# Changing a minibinder against UPF0102 protein COT27_02620

The target is UPF0102 protein COT27_02620 from Candidatus Kuenenbacteria, or possibly one domain of it.

Target sequence: MQKKAKGDLGEKLAVEYLKRNKFKIIGNNFYSQFGEIDIIAFDKKTDETVFLEVKSRATNNFGYPEEAVNKAKLVKMYKTAQVYFDKYKLMHKYRFDCLAIELDFHERKARLRHYRGIVC

Starting minibinder: RRRRNAAAGLSPDNPDYDEYEIPFILKPGRPNTLRIEALLRRGGSEEEFMDAMSDFRDEDVESITITPQ

Predicted complex (target, then binder):
């Protein structure tokens, strides 16, 4: 069970990774009646708004963090993204990504996997 | 024709991701750092690490190193 709270290390790592990889952070923790989106960023390389799910977990002895992503979650993200576009009156190319982060406290390293273009 | 990253099939065995190792340094003496260190020394259960991680914050990290790509 993972708790998503402001200042979460996994989300901090995700934000720093995105900044270093030519993304502009637009917002964090966008909520709608359908669900939430962890990070909204703009990918300057592809000219896309990217809606990101961040999943983090200590070591893979307990399974991989991205295994928690499924079709139901993506449907909720899609609906929430439509709320975002309607609220800000945007018509823009977009995609959904997942950042899977394993925190290895023994080796003091995070292993980050960036899945681009998640579809149902 | 290749499948994209299907939401129901995300896995490290799928080659359609980019991977990065990001070293981090924990602030010594912080309560959450001490908890993690104790679990590492004595061996912690999945539940104990997950609990400690749920309280872990970016303020417990001294630095994060991301090598430019």
């Amino acid at each position: 069970m993972q708790k998503k709270a402001k200042g979460d290390l996994g989300e901090k790592l995700a934000v720093e990774y995105l900044k270093r990889n030519k993304f502009k952070i637009i917002g964090n923790n966008f909520y709608s009646q359908f669900g939430e989106i962890d990070i909204i960023a703009f990918d300057k390389k592809t000219d896309e708004t990217v809606f990101l799910e961040v999943k983090s977990r200590a070591t893979n002895n307990f399974g991989y963090p991205e295994e928690a992503v499924n079709k139901a979650k993506l449907v909720k993200m899609y609906k929430t993204a439509q709320v975002y576009f309607d609220k800000y009156k945007l018509m823009h190319k977009y995609r959904f990504d997942c950042l899977a982060i394993e925190l290895d406290f023994h080796e003091r390293k995070a292993r980050l996997r960036h899945y681009r273009g998640i579809v149902c | 024709r290749r499948r994209r990253n299907a939401a129901a099939g995300l896995s490290p065995d799928n080659p359609d991701y980019d991977e990065y190792e990001i070293p981090f340094i924990l602030k010594p003496g912080r309560p959450n750092t001490l908890r993690i260190e104790a679990l590492l020394r004595r061996g912690g259960s999945e539940e104990e690490f997950m609990d400690a991680m749920s309280d872990f914050r970016d303020e417990d990290v001294e630095s994060i190193t991301i090598t430019p790509q």

All structures and effects described here come from computer predictions of the binding interface, not from measurements.

## 1. Y17R

What happens when Y17, in the loop before the binder's first strand, becomes arginine? The modelled interface deteriorates sharply, and the starting sequence remains the working design. The tyrosine lies against the target's R113 and Y115, whereas the variant cannot be placed on the target with confidence. Repulsion between the new arginine and R113 is a plausible cause.

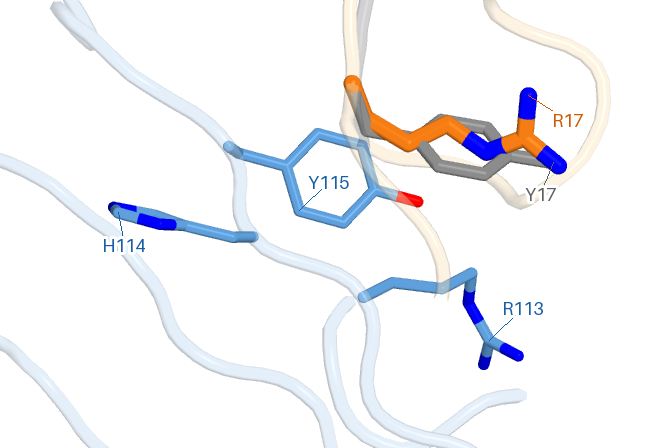
Y17R near the target's R113, H114 and Y115, with the old side chain in gray, the new one in orange and target residues in blue. Only one of the repeated predictions is pictured each time, with dashes for its possible hydrogen bonds; the text goes by what most predictions agree on, which may be fewer bonds.

## 2. Y17L

How does leucine fare at the same position? Predicted binding is essentially unchanged, and tyrosine stays. Leucine rests against the same target residues, R113 and Y115, which suggests that an uncharged, greasy side chain can serve here without a ring or hydroxyl. Elsewhere, the binder's N5 loses its target contacts while A8 and L10 make new ones.

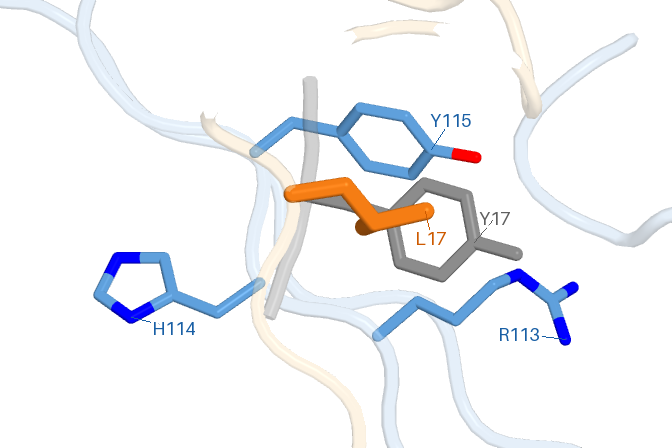
Y17L beside the target's R113, H114 and Y115.

## 3. L26Y

What does tyrosine do in place of L26, at the end of the binder's first strand? It is predicted to weaken binding and is not kept. Leucine only grazes the target's F105, while tyrosine leans on R108. The larger, more polar ring may suit this spot less well, though the contacts show no clear penalty.

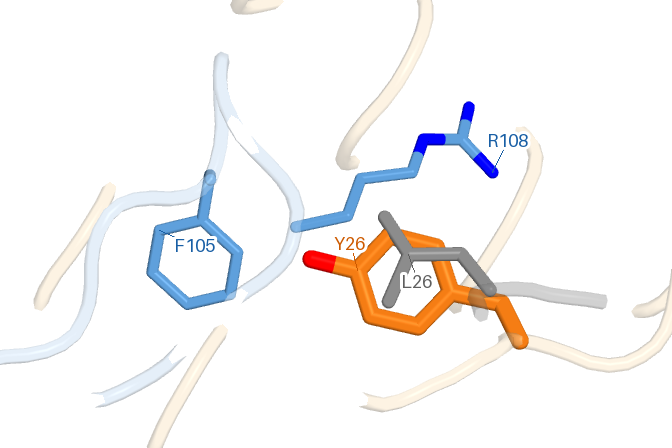
L26Y with the target's F105 and R108.

## 4. L26K

And with lysine at position 26? This variant is expected to be a weaker binder than the working design, so leucine stays. Lysine gives up the light contact with the target's F105 and finds no lasting partner. A positive charge is probably a poor match for a nonpolar ring with R108 nearby.

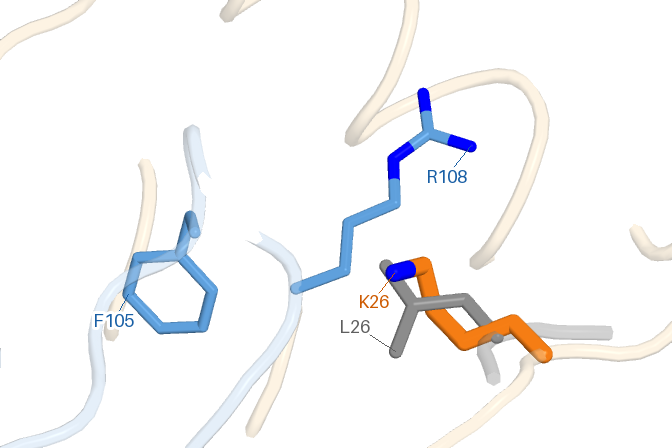
L26K with the target's F105 and R108.

## 5. Y20L/I36R/R57W/D58E

What follows from changing the binder's first strand, second helix and a later loop together? The modelled interface deteriorates badly, and all four changes are discarded. No reliable bound arrangement emerges.

In the working design, Y20 lies against the target's Y17 and forms a backbone hydrogen bond with its L112, while I36 touches the target's F105. The binder's R57 and D58 make little or no contact. Shrinking Y20 or putting a charge beside F105 could each do harm, but their effects cannot be separated here.

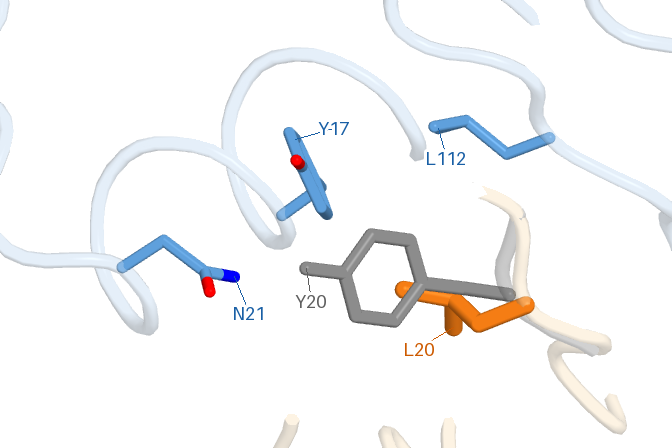
Y20L with the target's Y17, N21 and L112.

## 6. M50I

How does the binder's third helix respond to isoleucine in place of M50? The change is predicted to weaken binding, and methionine is retained. Its long, flexible side chain reaches the target's R57, whereas the shorter, branched isoleucine holds no consistent contact. Lost reach is the likely cost, despite new contacts from the binder's L10 and L26.

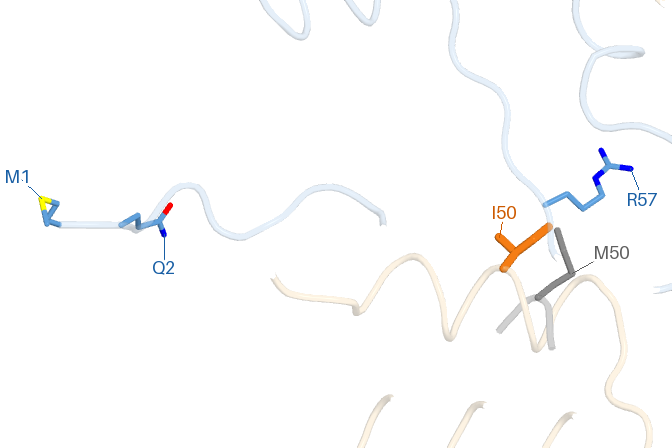
M50I with the target's M1, Q2 and R57.

## 7. I25E

What is the effect of glutamate at position 25 of the binder's first strand? The modelled interface improves, and this variant becomes the working design. Isoleucine has no regular partner on the target, but glutamate forms a salt bridge with R108. Pairing opposite charges probably explains the gain, helped by new contacts from the binder's L26, M50 and M53 to the target's F105, S56 and L9, respectively.

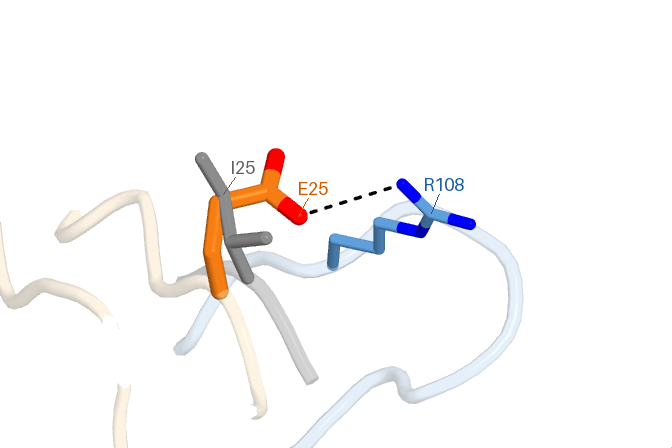
I25E beside the target's R108.

## 8. L10N/L26F/E59G/I64A

How do two loop changes combine with one in each of the binder's strands? The result is expected to be a weaker binder and is set aside.

L10 lies against the target's E66, V69, C98 and Y115, whereas asparagine sits by I118 and hydrogen-bonds to the nearby backbone. F26 keeps the target's F105 and adds L9, and position 59 remains out of contact. I64 rests on the target's helix at K12, L13 and E16, while alanine merely brushes L13 and R20. Lost nonpolar packing may outweigh the additions, but no single change can be blamed.

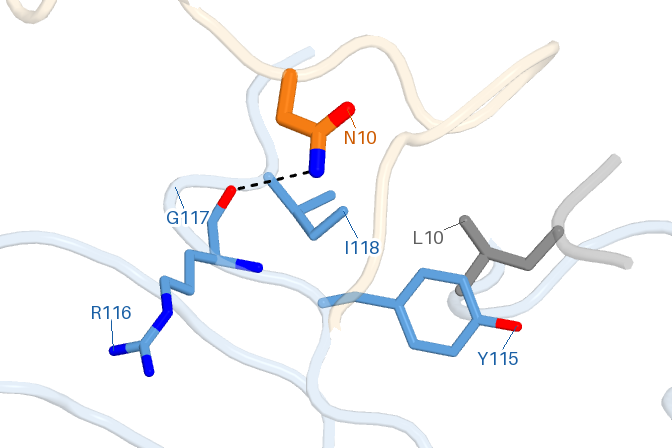
L10N with the target's Y115, R116, G117 and I118, the old binder laid onto the new pose.

## 9. S11D/D16P/L40V/F56M

What comes of three changes in the binder's loops and one in its second helix? Together they are predicted to strengthen binding, and all four join the working design.

P16 settles against the target's Y115, which aspartate only skimmed, and V40 preserves leucine's contacts with the target's F105 and H106. D11 loses serine's backbone hydrogen bond to Y115. M56 only brushes the target's G7 and D8, where phenylalanine had a backbone bond to G7 and contact with L9. Elsewhere, the binder's F24 reaches L9 and its E46 hydrogen-bonds to the target's T59. Proline's rigid ring against a tyrosine is an appealing explanation, but the credit belongs to the group.

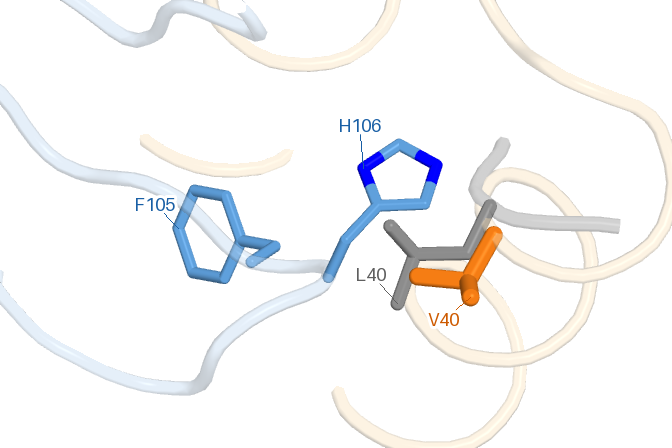
L40V with the target's F105 and H106.

## 10. R1P

What does proline do as the binder's first residue? The modelled interface is about as good as before, and the working design keeps R1. Arginine makes only a glancing contact with the target's R116, and proline makes none that lasts, so this tip appears to contribute little.

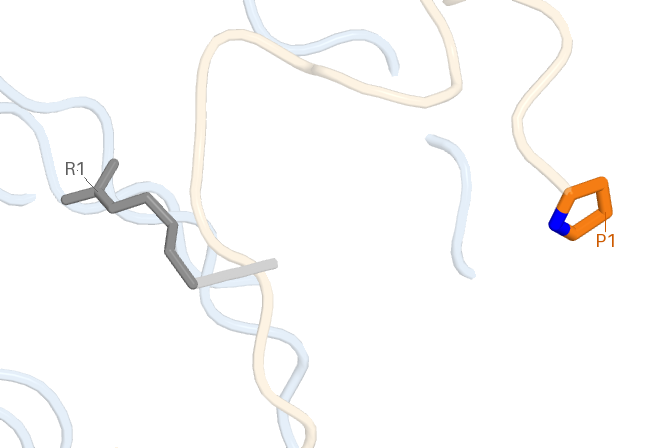
R1P, with the old binder laid onto the new pose and no target residue close enough to draw.

## 11. P16D/V40L/M56Y/P68K

What if binder positions 16 and 40 return to their starting residues while 56 and 68 take new ones? The variant is expected to be a much weaker binder and is dropped.

D16 only skims the target's H114 and Y115, giving up proline's closer fit, while L40 still meets F105 and H106. Y56 remains marginal, and K68 loses a faint contact with the target's R20 and N21. The binder's E25 also loses its salt bridge to the target's R108, and E46 its hydrogen bond to T59. These losses fit the outcome without showing which change causes it.

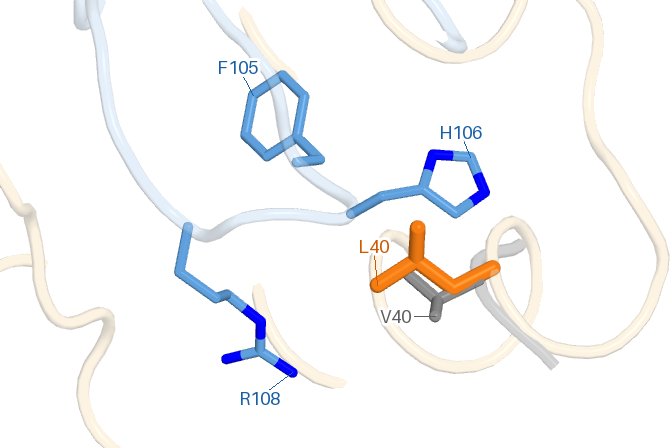
V40L with the target's F105, H106 and R108.

## 12. I66S

How does serine compare with I66 in the binder's second strand? The modelled interface deteriorates, so isoleucine stays. It nestles against E16, Y17 and R20 on the target's helix, with a backbone hydrogen bond to R20. Serine still hydrogen-bonds to R20 but loses the packing. Even beside charged residues, nonpolar bulk seems to matter, since their side chains also offer carbon surfaces.

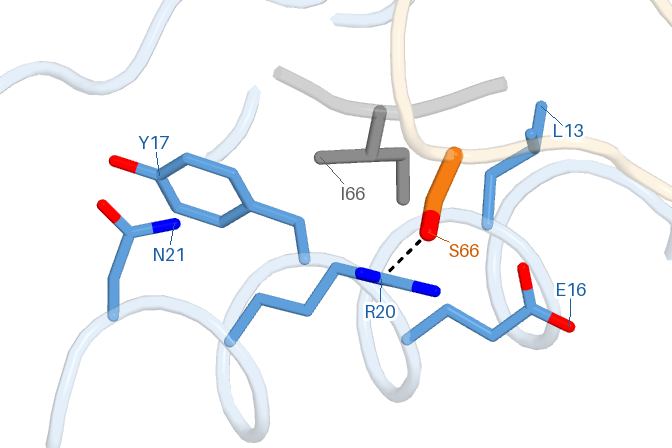
I66S with the target's L13, E16, Y17, R20 and N21.

## 13. M53W

What happens with tryptophan at position 53 in the binder's third helix? It is predicted to weaken binding greatly and is rejected. Methionine fits against the target's L103 and F105. Tryptophan touches those as well as L9 and S56, but the binder's F24 loses contact with L103. The rigid double ring may crowd a space that flexible methionine fills comfortably, so touching more of the target need not help.

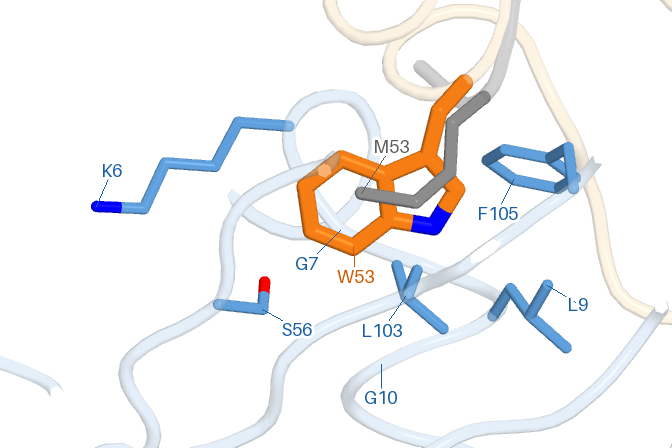
M53W among the target's K6, G7, L9, G10, S56, L103 and F105.

## 14. R1Q/D18M/P23Y/I64Y

What results from changing the binder's tip and three strand positions? The modelled interface deteriorates severely, leaving the working design as it is.

Q1 has no persistent contact. M18 keeps the backbone hydrogen bond to the target's H114 but cannot make aspartate's salt bridge to R116. Y23 gains a firmer contact with the target's K109, while Y64 keeps L13 and E16 but loses K12. The missing charge pair and the bulkier residue against the helix are both suspects, although neither is tested alone.

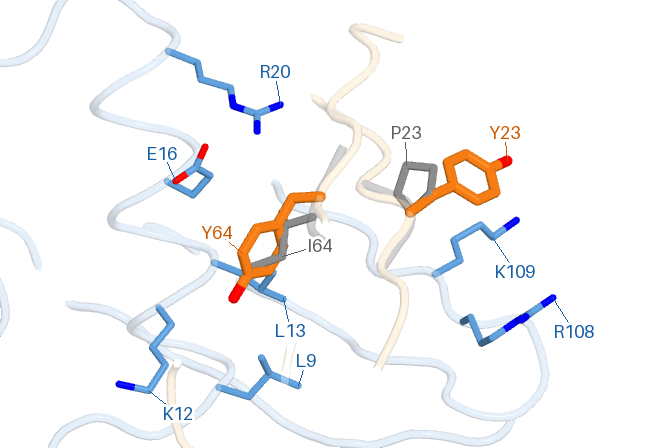
I64Y and P23Y with the target's L9, K12, L13, E16, R20, R108 and K109.

## 15. P23R

How does arginine alone fare at position 23 of the binder's first strand? This variant is expected to be a stronger binder and becomes the working design. Proline only brushes the target's R108 and K109, whereas arginine lies along K109 despite their like charges. The binder's I22 also gains contact with the target's A110, and its Y20 hydrogen-bonds to N21.

Proline suits strands poorly, so removing it may help this strand settle. Arginine's long carbon chain may also contribute enough packing to offset the repulsion.

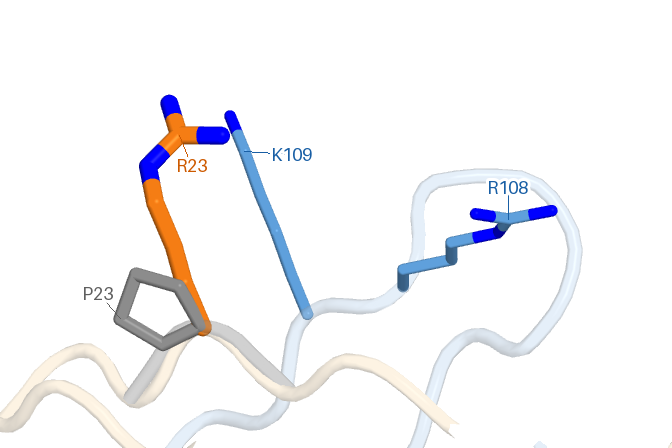
P23R with the target's R108 and K109.

## 16. L34R

What does arginine do in place of L34 in the binder's second helix? Predicted binding hardly shifts, and leucine is retained. Neither side chain keeps in contact with the target, which probably explains the tolerance. A backbone hydrogen bond between the binder's M53 and the target's L9 disappears without evident cost.

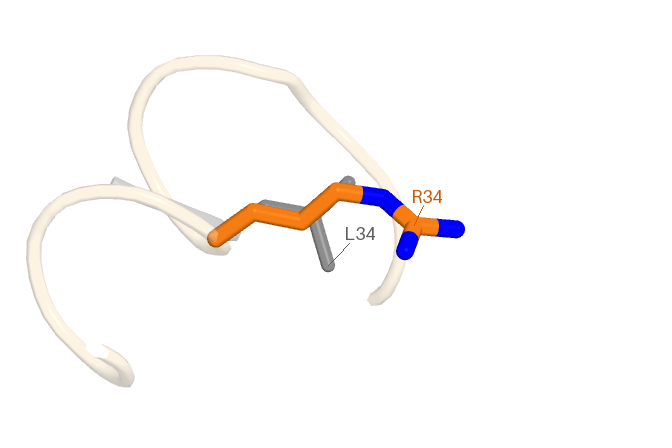
L34R, with no target residue close enough to draw.

## 17. Y17S/D18E/E19K/F24L

What follows from four changes in and just before the binder's first strand? They are predicted to weaken binding substantially, and none is carried forward.

The binder shifts on the target. S17 still touches the target's Y115 but loses R113, while E18 preserves the salt bridge to R116. K19 replaces a salt bridge to R113 with a meeting of like charges. L24 keeps its backbone bond to the target's R108 but loses phenylalanine's packing against L103, F105, R108 and K109. Charge reversal and lost aromatic bulk probably both hurt, though their shares are unknown.

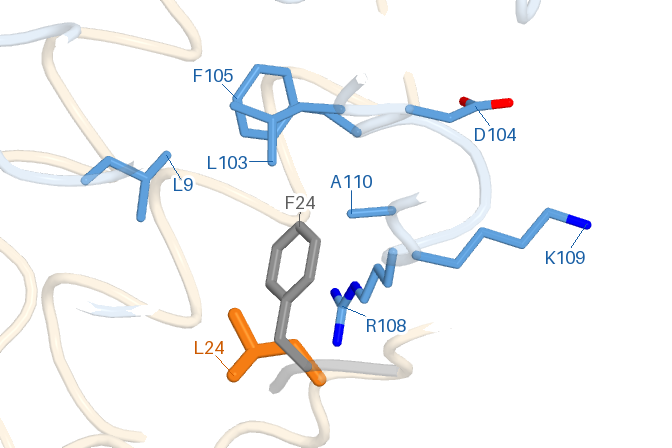
F24L with the target's L9, L103, D104, F105, R108, K109 and A110.

## 18. N14L

How does leucine compare with N14 in the loop before the binder's first strand? The modelled interface neither improves nor deteriorates appreciably, so asparagine stays. Leucine reaches the target's Y115, which asparagine does not hold, and the binder's P15 gains contact with Y115 and I118. However, P16 loses Y115, so the loop seems simply to trade contacts.

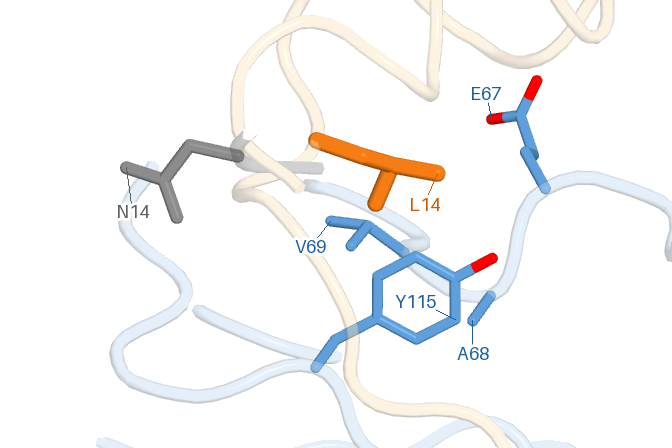
N14L with the target's E67, A68, V69 and Y115, the old binder laid onto the new pose.

## What this target wants from a binder

The best design overall is variant 15, which carries S11D/D16P/P23R/I25E/L40V/F56M. It has a confidently modelled interface and is expected to be a far stronger binder than the starting sequence.

Final minibinder: RRRRNAAAGLDPDNPPYDEYEIRFELKPGRPNTLRIEALVRRGGSEEEFMDAMSDMRDEDVESITITPQ

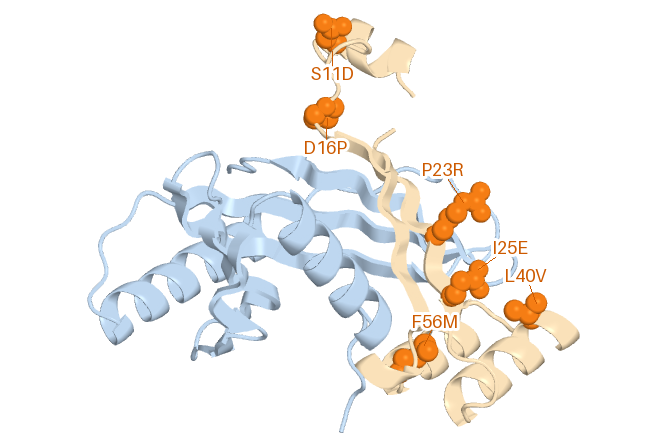
The whole final complex, with the target in pale blue, the binder in pale orange and the side chains that differ from the start as orange spheres.

The predictions favor a binder strand that pairs with the target's backbone, with binder residues 18, 20, 22 and 24 hydrogen-bonding to H114, L112, A110 and R108. This stretch of the target is rich in positive charge, and the binder's acidic D18, E19, E21 and E25 meet R116, R113, K109 and R108, respectively. Of these, only E25 is tested alone. Position 23 does better with arginine than with proline, so a positive residue is not excluded everywhere.

Well-fitted nonpolar side chains supply much of the rest. The binder's F24, I36, V40, F49 and M53 surround the target's F105, while its Y20, I22, I64 and I66 cover the target's helix from K12 to N21. The models favor flexible methionine at binder positions 50 and 53, leucine at 26, isoleucine at 66, and tyrosine or leucine at 17. Proline at 16 meets the target's Y115, though its support comes only from grouped changes.

The same predictions argue against positive charge at binder positions 17 and 26, tyrosine at 26, a shorter branched residue at 50, a large ring at 53 and a small polar residue at 66. The single changes at 1, 14 and 34 make little predicted difference.